# Side-chain replacements in a minibinder against the cytidine/deoxycytidylate deaminase-like protein of Gallaecimonas pentaromativorans

Target sequence: MPVIVRHLTPNNALQPGYATAQVLAQETVLHFAAVRGTNVGIGPASCCAALAVQPTHQFPALPGQGFGVAFGNSQVAAGGLDQGPVGNHAERCALTAAGNNHLALTNPAVMFVELAPCNGCLNWLEGNGGGVANPYDFGPHGDTLNVWYAFDYPDVNQALQAFHLLPIDQQQAAVALW

Starting binder sequence: SNEVRERTFVVEAESAAERRAQLEEILIEVMAEVFEDLEAGRMSERTFNGNIGDTIEELQAAARRSRRRLVIRIRIHF

Predicted structure:
Amino acid sequence: MPVIVRHLTPNNALQPGYATAQVLAQETVLHFAAVRGTNVGIGPASCCAALAVQPTHQFPALPGQGFGVAFGNSQVAAGGLDQGPVGNHAERCALTAAGNNHLALTNPAVMFVELAPCNGCLNWLEGNGGGVANPYDFGPHGDTLNVWYAFDYPDVNQALQAFHLLPIDQQQAAVALW
Amino acid sequence: SNEVRERTFVVEAESAAERRAQLEEILIEVMAEVFEDLEAGRMSERTFNGNIGDTIEELQAAARRSRRRLVIRIRIHF
């Protein structure tokens, strides 16, 4: 059971990783606010992803939680820092960052991503595709990754951009309804 | 210049979880709809933020109500 994708919504509250995904979704709000202010390549159309990791000194456990977080962002501005396959996909960036820091994932492994992964990203997550490989094994004989998303078609770009234009407290309030 | 669009949603749910899931769907739909108004130039950014903020407040209030059937009216200002 390699990669399982679910909409972050109360109807899925009994599925593995729901509570963790809710925490990760709130953390992406704070993360996006921080990186948007300091990185010209990240704007309203950018996607954020958050991966739950076993705590380390540099990735300490969140208050009240048993896990730390590794983040990833897509970049949408012309001339962005990373135009390759990894840099254009938040979920790939999060896993690559965790792998570069030699982080162990939680059990179950849980990721929140704002936009539902496309087929190319799903293939990459499962160990297929070109370019820089996924540092973790979620193939047929590997671990299971639980991927939770907020926005999907048909309105994915419009709803995401609307969400990112809100003040931080309104973004947090919206996530609390999930 | 002072126009108001009103959207009416009926929420019927047997549980708090089902109710919140329907409220989330309403929020996503309204955010996408109002963003189109902003992009088309029919709405200022300040008015856009007010409309979504008001929608979130209305949906939060609805989430606290324990009724099986709710009628939610969202007013979008221009």

Every structure and binding effect described here is a computational prediction, not a measurement.

## 1. p.Met31Ser

The replacement p.Met31Ser, in the binder's first helix, is predicted to be severely damaging. Met31 rests against the target's Phe151, Ala162 and Phe163, whereas the serine mutant cannot be placed reliably on the target. A short, polar side chain probably leaves this hydrophobic patch unfilled. The starting design remains the running best.

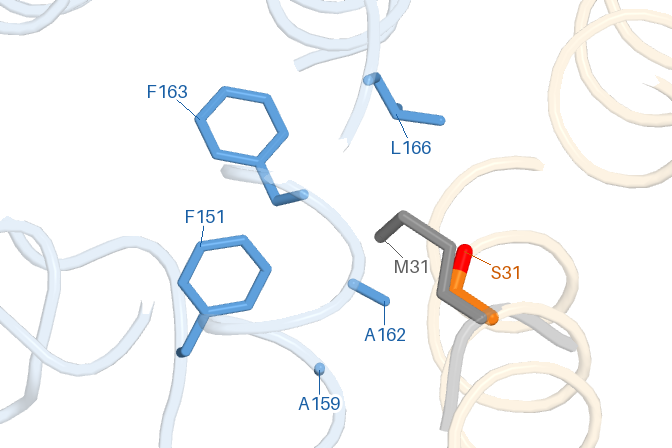
The p.Met31Ser mutant laid onto the earlier design's pose, with the old side chain gray, the new one orange, and target Phe151, Ala162 and Phe163 among the residues in blue. Each close-up shows one of several predicted models, with close polar atoms joined by dashes; the text goes by what most predictions agree on, which may be fewer bonds.

## 2. p.Ala32His

With p.Ala32His, one position along, the mutant ranks far lower than the running best. Ala32 lies against target Asp155, but with histidine no dependable binding arrangement emerges. Although histidine can pair with a carboxylate, its ring may need more room than this site offers.

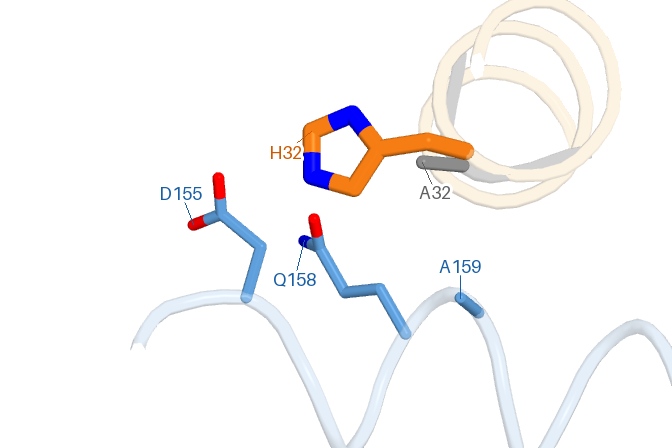
Binder p.Ala32His beside target Asp155, Gln158 and Ala159.

## 3. p.Glu45Gly

Predicted affinity falls with p.Glu45Gly, in the second helix. Neither residue keeps a consistent contact with the target, so the interface does not explain the loss. One possibility is that glycine, with its flexible backbone, destabilizes the helix.

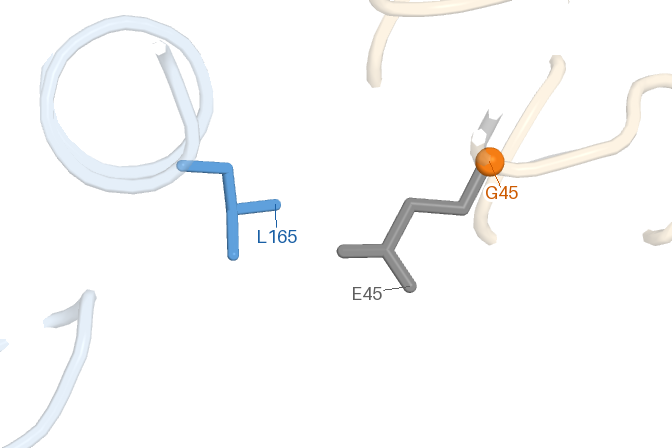
Binder p.Glu45Gly shown with target Leu165.

## 4. p.Ala17Glu

The first-helix replacement p.Ala17Glu is predicted to be tolerated, leaving the running best unchanged. Alanine and glutamate both sit against target Pro10. The carboxylate finds no new partner, which suggests that the extra length and charge go unused.

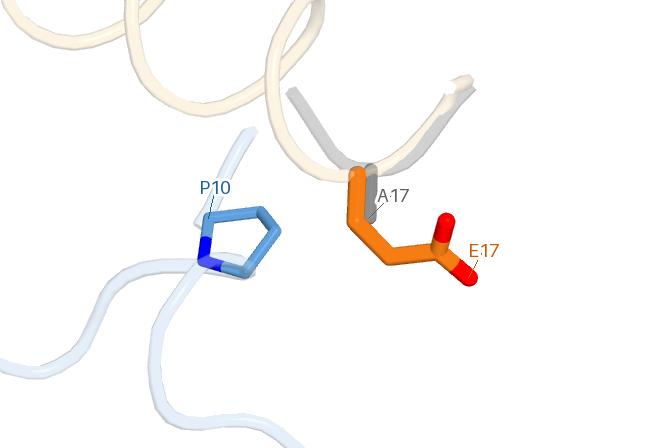
Binder p.Ala17Glu next to target Pro10.

## 5. p.Phe35Trp

The mutant carrying p.Phe35Trp, in the first helix, ranks lower. Both rings meet Gln158, Gln161, Ala162 and Leu165 along a target helix, so no lost partner accounts for the result. The larger indole may fit this surface less comfortably than a six-membered ring.

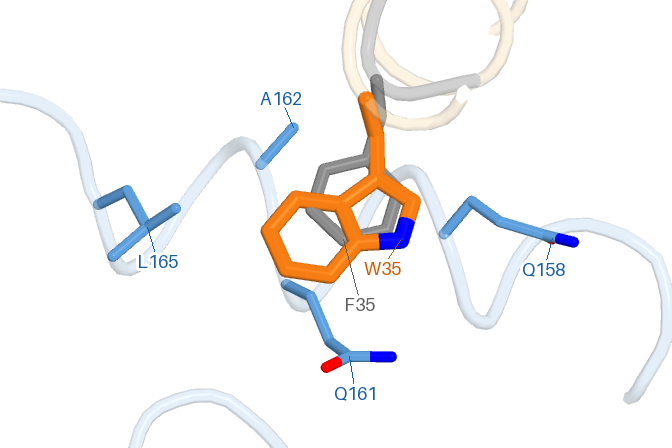
Binder p.Phe35Trp against target Gln158, Gln161, Ala162 and Leu165.

## 6. p.Asn49Gln

Predicted affinity rises sharply with p.Asn49Gln, in the second helix, and this mutant becomes the running best. Asn49 only grazes the target's Leu165, Leu166, Pro167 and Gln170. Gln49 forms a hydrogen bond to the Leu165 backbone and rests against Pro167, where a target helix gives way to a loop. Both side chains end in an amide, so the gain probably comes from reach: the extra methylene brings the same group within bonding distance.

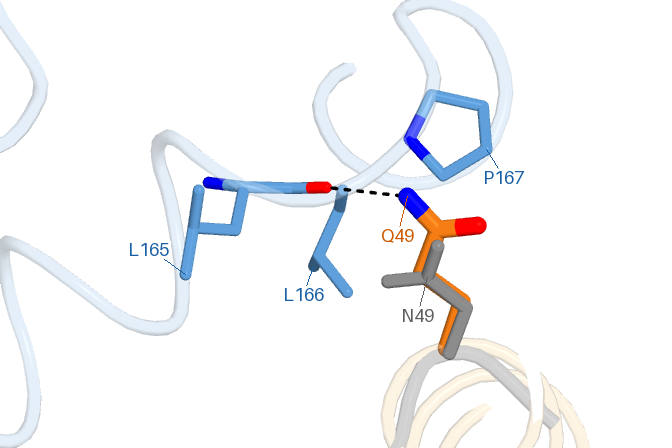
Binder p.Asn49Gln with target Leu165, Leu166 and Pro167.

## 7. p.Phe35Tyr

Added to the design carrying Gln49, p.Phe35Tyr ranks about level and is not kept. Tyrosine preserves phenylalanine's contacts with target Gln158, Gln161, Ala162 and Leu165, and adds a hydrogen bond to Gln161. That bond may only repay the cost of taking polar groups out of water. Set beside tryptophan, tyrosine suggests that ring shape matters more here than hydrogen bonding.

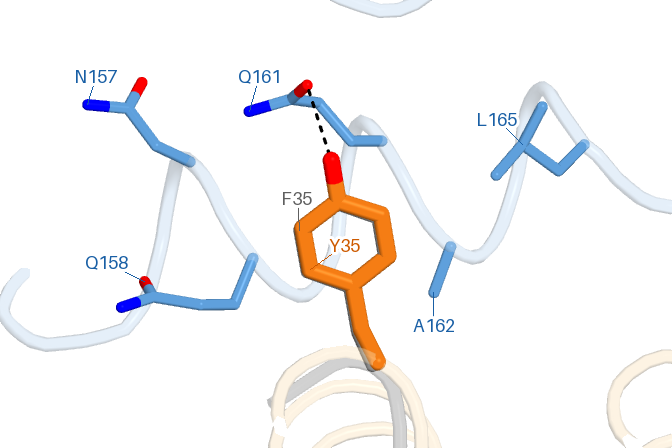
Binder p.Phe35Tyr amid target Gln158, Gln161, Ala162 and Leu165.

## 8. p.Leu27Phe

In the first helix, p.Leu27Phe is predicted to be damaging. Either residue contacts target Ala174, and in the mutant binder Met31 also reaches target Ala159. These contacts do not account for the decline, though a rigid ring may settle less well than the smaller, branched leucine.

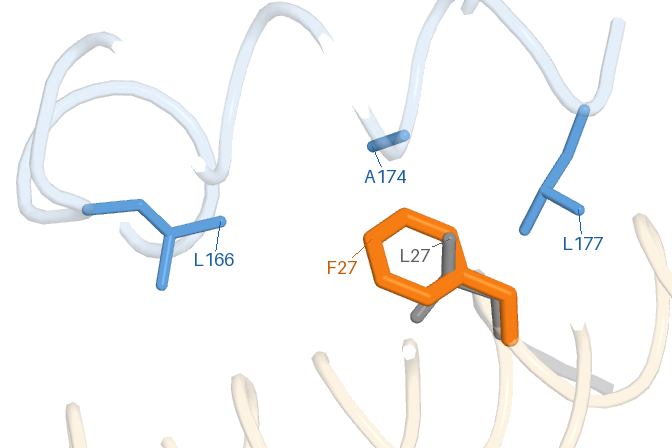
Binder p.Leu27Phe near target Leu166, Ala174 and Leu177.

## 9. p.Glu18Asp

Predicted affinity holds steady with p.Glu18Asp, and the running best stands. This first-helix position makes only glancing contact with target Asn11 before and after. Shortening a peripheral side chain while keeping its charge appears to matter little.

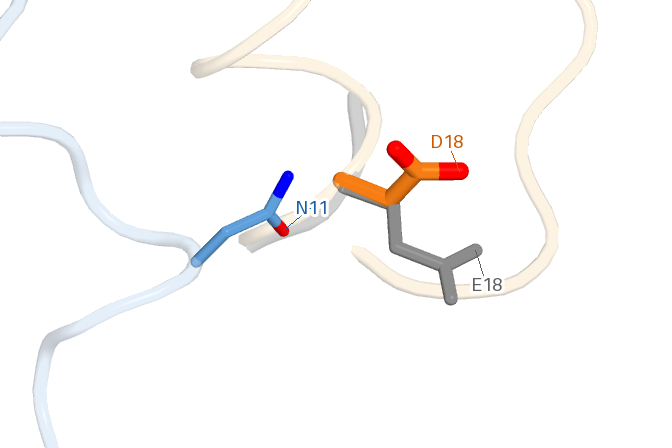
Binder p.Glu18Asp alongside target Asn11.

## 10. p.Gln49Tyr

The p.Gln49Tyr mutant ranks far lower than the running best. Glutamine's hydrogen bond to the target Leu165 backbone and its contact with Pro167 disappear, and tyrosine merely brushes Leu165 and Gln170. A new contact between binder Ala32 and target Ala159 does not compensate. The stiff ring presumably cannot put its hydroxyl where the amide was.

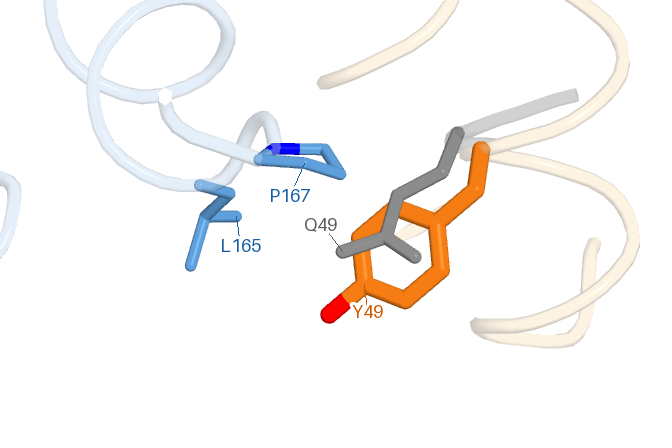
Binder p.Gln49Tyr with target Leu165 and Pro167.

## 11. p.Ile56Gln

With p.Ile56Gln, in the second helix, predicted affinity falls. Ile56 lies against target Gln170 and Ala173; glutamine keeps the Gln170 contact and hydrogen-bonds to that residue's backbone, but loses Ala173. Elsewhere, binder Glu24 loses its hydrogen bond and packing with target Thr9, and binder Phe48 loses target Leu165. The new polar contact may come at the price of a shift in how the binder sits.

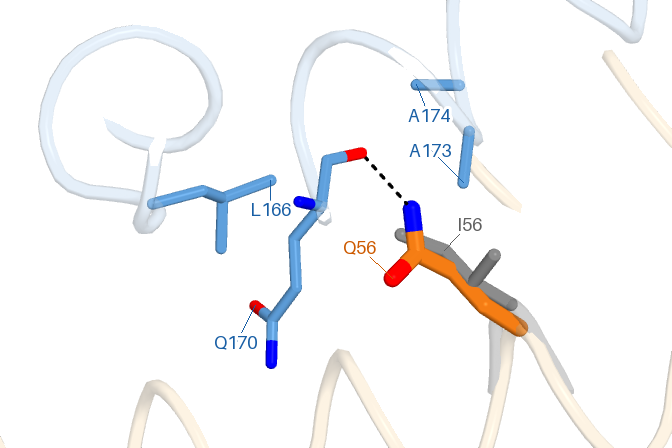
Binder p.Ile56Gln beside target Leu166, Gln170, Ala173 and Ala174.

## 12. p.Gln60Ala

Further along the second helix, p.Gln60Ala is predicted to be tolerated, but it is not carried forward. Gln60 skims target Ala173 and Leu177, and alanine retains only a faint contact with Leu177. The glutamine side chain thus seems to contribute little.

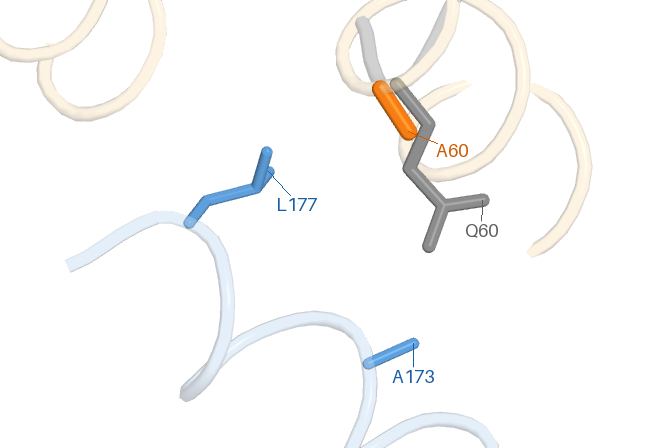
Binder p.Gln60Ala near target Ala173 and Leu177.

## 13. p.Gln49Phe

The replacement p.Gln49Phe is predicted to be strongly damaging. Phenylalanine leans on target Leu165 but gives up the hydrogen bond to its backbone and the contact with Pro167. Binder Met31 and Ala32 both gain contact with target Ala159, without rescuing the mutant. As with tyrosine, aromatic bulk appears a poor substitute for a well-placed amide.

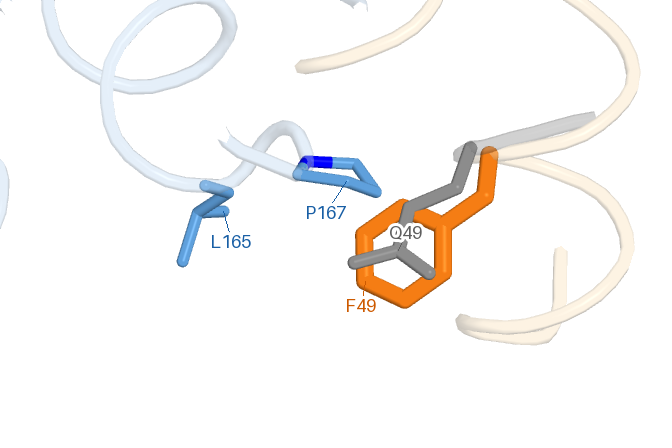
Binder p.Gln49Phe next to target Leu165 and Pro167.

## 14. p.Gln49Ser

The p.Gln49Ser mutant ranks lower, though the drop is smaller than with either aromatic residue. Ser49 hydrogen-bonds through its own backbone to target Gln170, while glutamine's links to Leu165 and Pro167 are lost. Serine is probably too short to make them, which suggests that polarity helps here only with sufficient length.

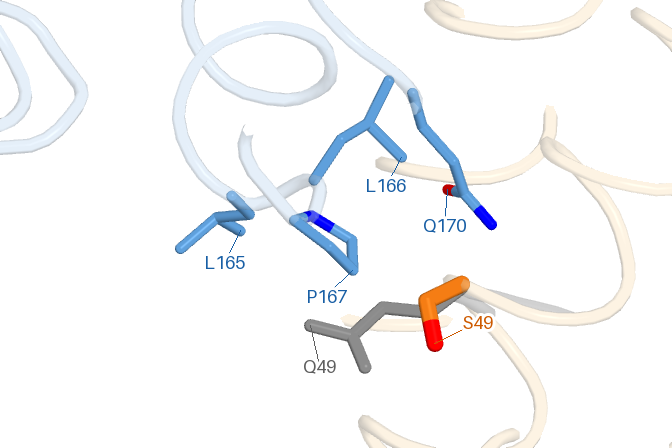
Binder p.Gln49Ser with target Leu165, Leu166, Pro167 and Gln170.

## 15. p.Ala17Leu

Predicted affinity is essentially unchanged by p.Ala17Leu, so alanine stays. Leucine likewise rests on target Pro10, which binder Ala21 now also contacts. Binder Arg20 gains a hydrogen bond to target Tyr18 and loses one to the target Ala176 backbone. These changes may offset one another, and position 17 seems indifferent among the small, acidic and hydrophobic residues tried.

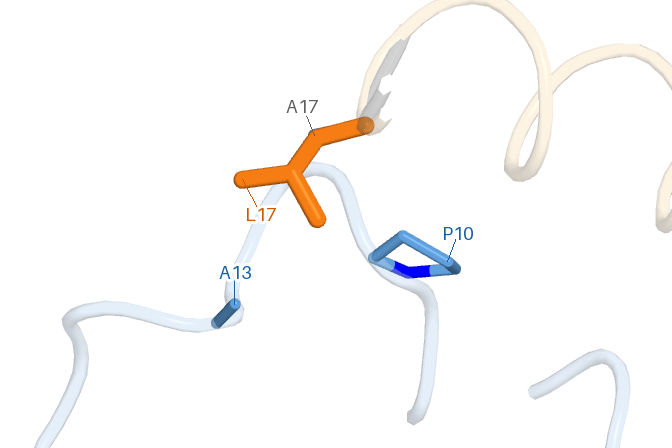
Binder p.Ala17Leu beside target Pro10 and Ala13.

## 16. p.Ile28Pro

With p.Ile28Pro, in the first helix, the mutant ranks about the same and is not retained. Proline keeps isoleucine's contact with target Phe151. The backbone of binder Glu18 gains a hydrogen bond to target Asn11, while binder Glu24 loses its bond to target His7 and its packing against Thr9. Proline usually disrupts helices because it lacks a backbone amide hydrogen, and the contacts do not clearly explain its tolerance here.

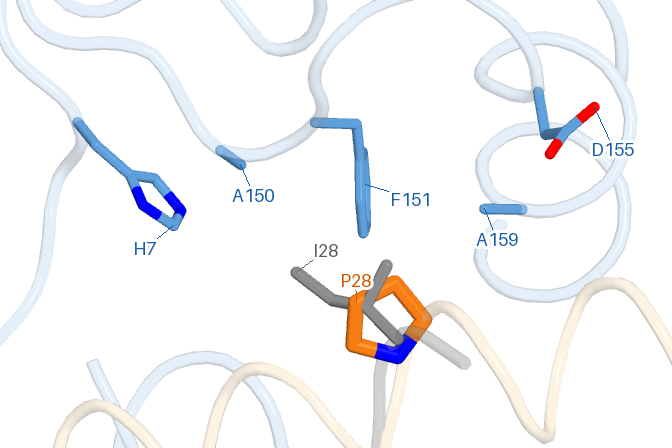
Binder p.Ile28Pro among target His7, Ala150, Phe151, Asp155 and Ala159.

## 17. p.Phe48Glu

Predicted affinity falls steeply with p.Phe48Glu, in the second helix. Phe48 covers target Ala162 and Leu165, whereas the glutamate mutant yields no trustworthy model of the complex. The likely cause is the loss of hydrophobic packing, together with the cost of bringing a charge against nonpolar side chains.

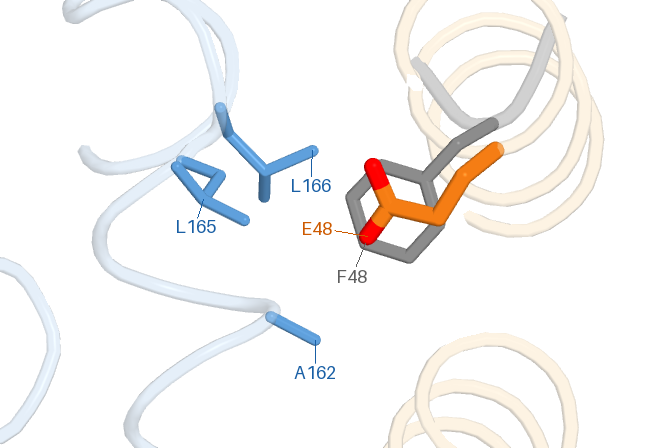
Binder p.Phe48Glu shown with target Ala162, Leu165 and Leu166.

## 18. p.Glu24Gln

The first-helix replacement p.Glu24Gln is predicted to be highly advantageous, and the mutant becomes the running best. Gln24 preserves glutamate's hydrogen bonds to target His7 and Thr9 and its packing against Thr9 and Trp178, and adds a hydrogen bond to the target Leu8 backbone. Binder Arg20 meanwhile loses its bond to the target Ala176 backbone. Unlike a carboxylate, an amide can donate a hydrogen bond, and it is cheaper to bury; either property could underlie the gain.

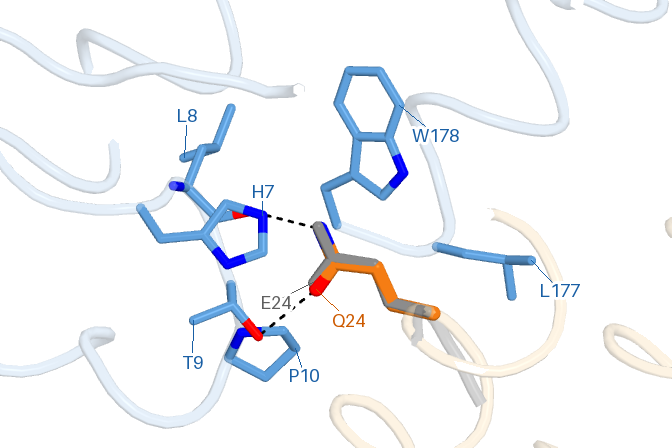
Binder p.Glu24Gln with target His7, Leu8, Thr9 and Trp178.

## The final design and what the target favors

The best design overall combines p.Asn49Gln with p.Glu24Gln. It ranks far higher than the starting design, and its interface is modelled with confidence.

Final binder sequence: SNEVRERTFVVEAESAAERRAQLQEILIEVMAEVFEDLEAGRMSERTFQGNIGDTIEELQAAARRSRRRLVIRIRIHF

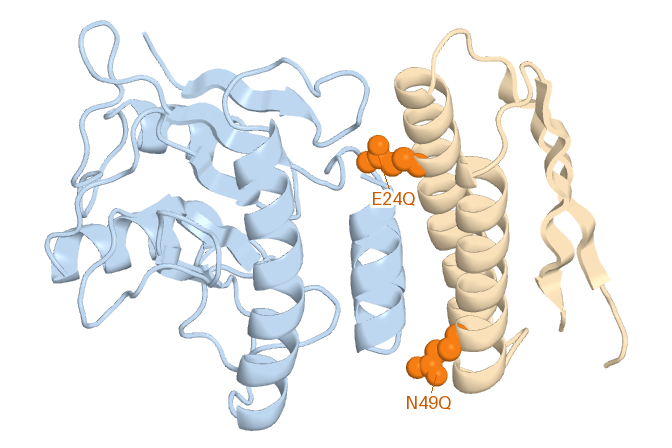
The whole final complex, with the target pale blue, the binder pale orange, and the changed side chains, Gln24 and Gln49, as orange spheres.

The predictions favor a hydrophobic core accompanied by neutral amides that reach the target's backbone. Glutamine is preferred at binder position 24, facing target His7, Leu8 and Thr9, and at position 49, facing target Leu165 and Pro167. Both gains come from conservative replacements that adjust charge or length.

In the core, the models favor a long nonpolar side chain, Met31, against target Phe151, Ala162 and Phe163, and an aromatic one, Phe48, against target Ala162 and Leu165. Binder position 35 suits phenylalanine or tyrosine, positions 27 and 56 their aliphatic leucine and isoleucine, and position 32 a small alanine. Binder Ile52 contacts target Leu166 but is untested, while the replacements tried at binder positions 17, 18, 28 and 60 make little difference.

The predictions argue against polar or charged replacements at binder positions 31, 48 and 56, bulkier ring systems at 27, 32 and 35, short or aromatic residues at 49, and glycine at 45. An added hydrogen bond is not enough by itself: the favored ones reach the target's backbone while preserving the packing that the position already provides.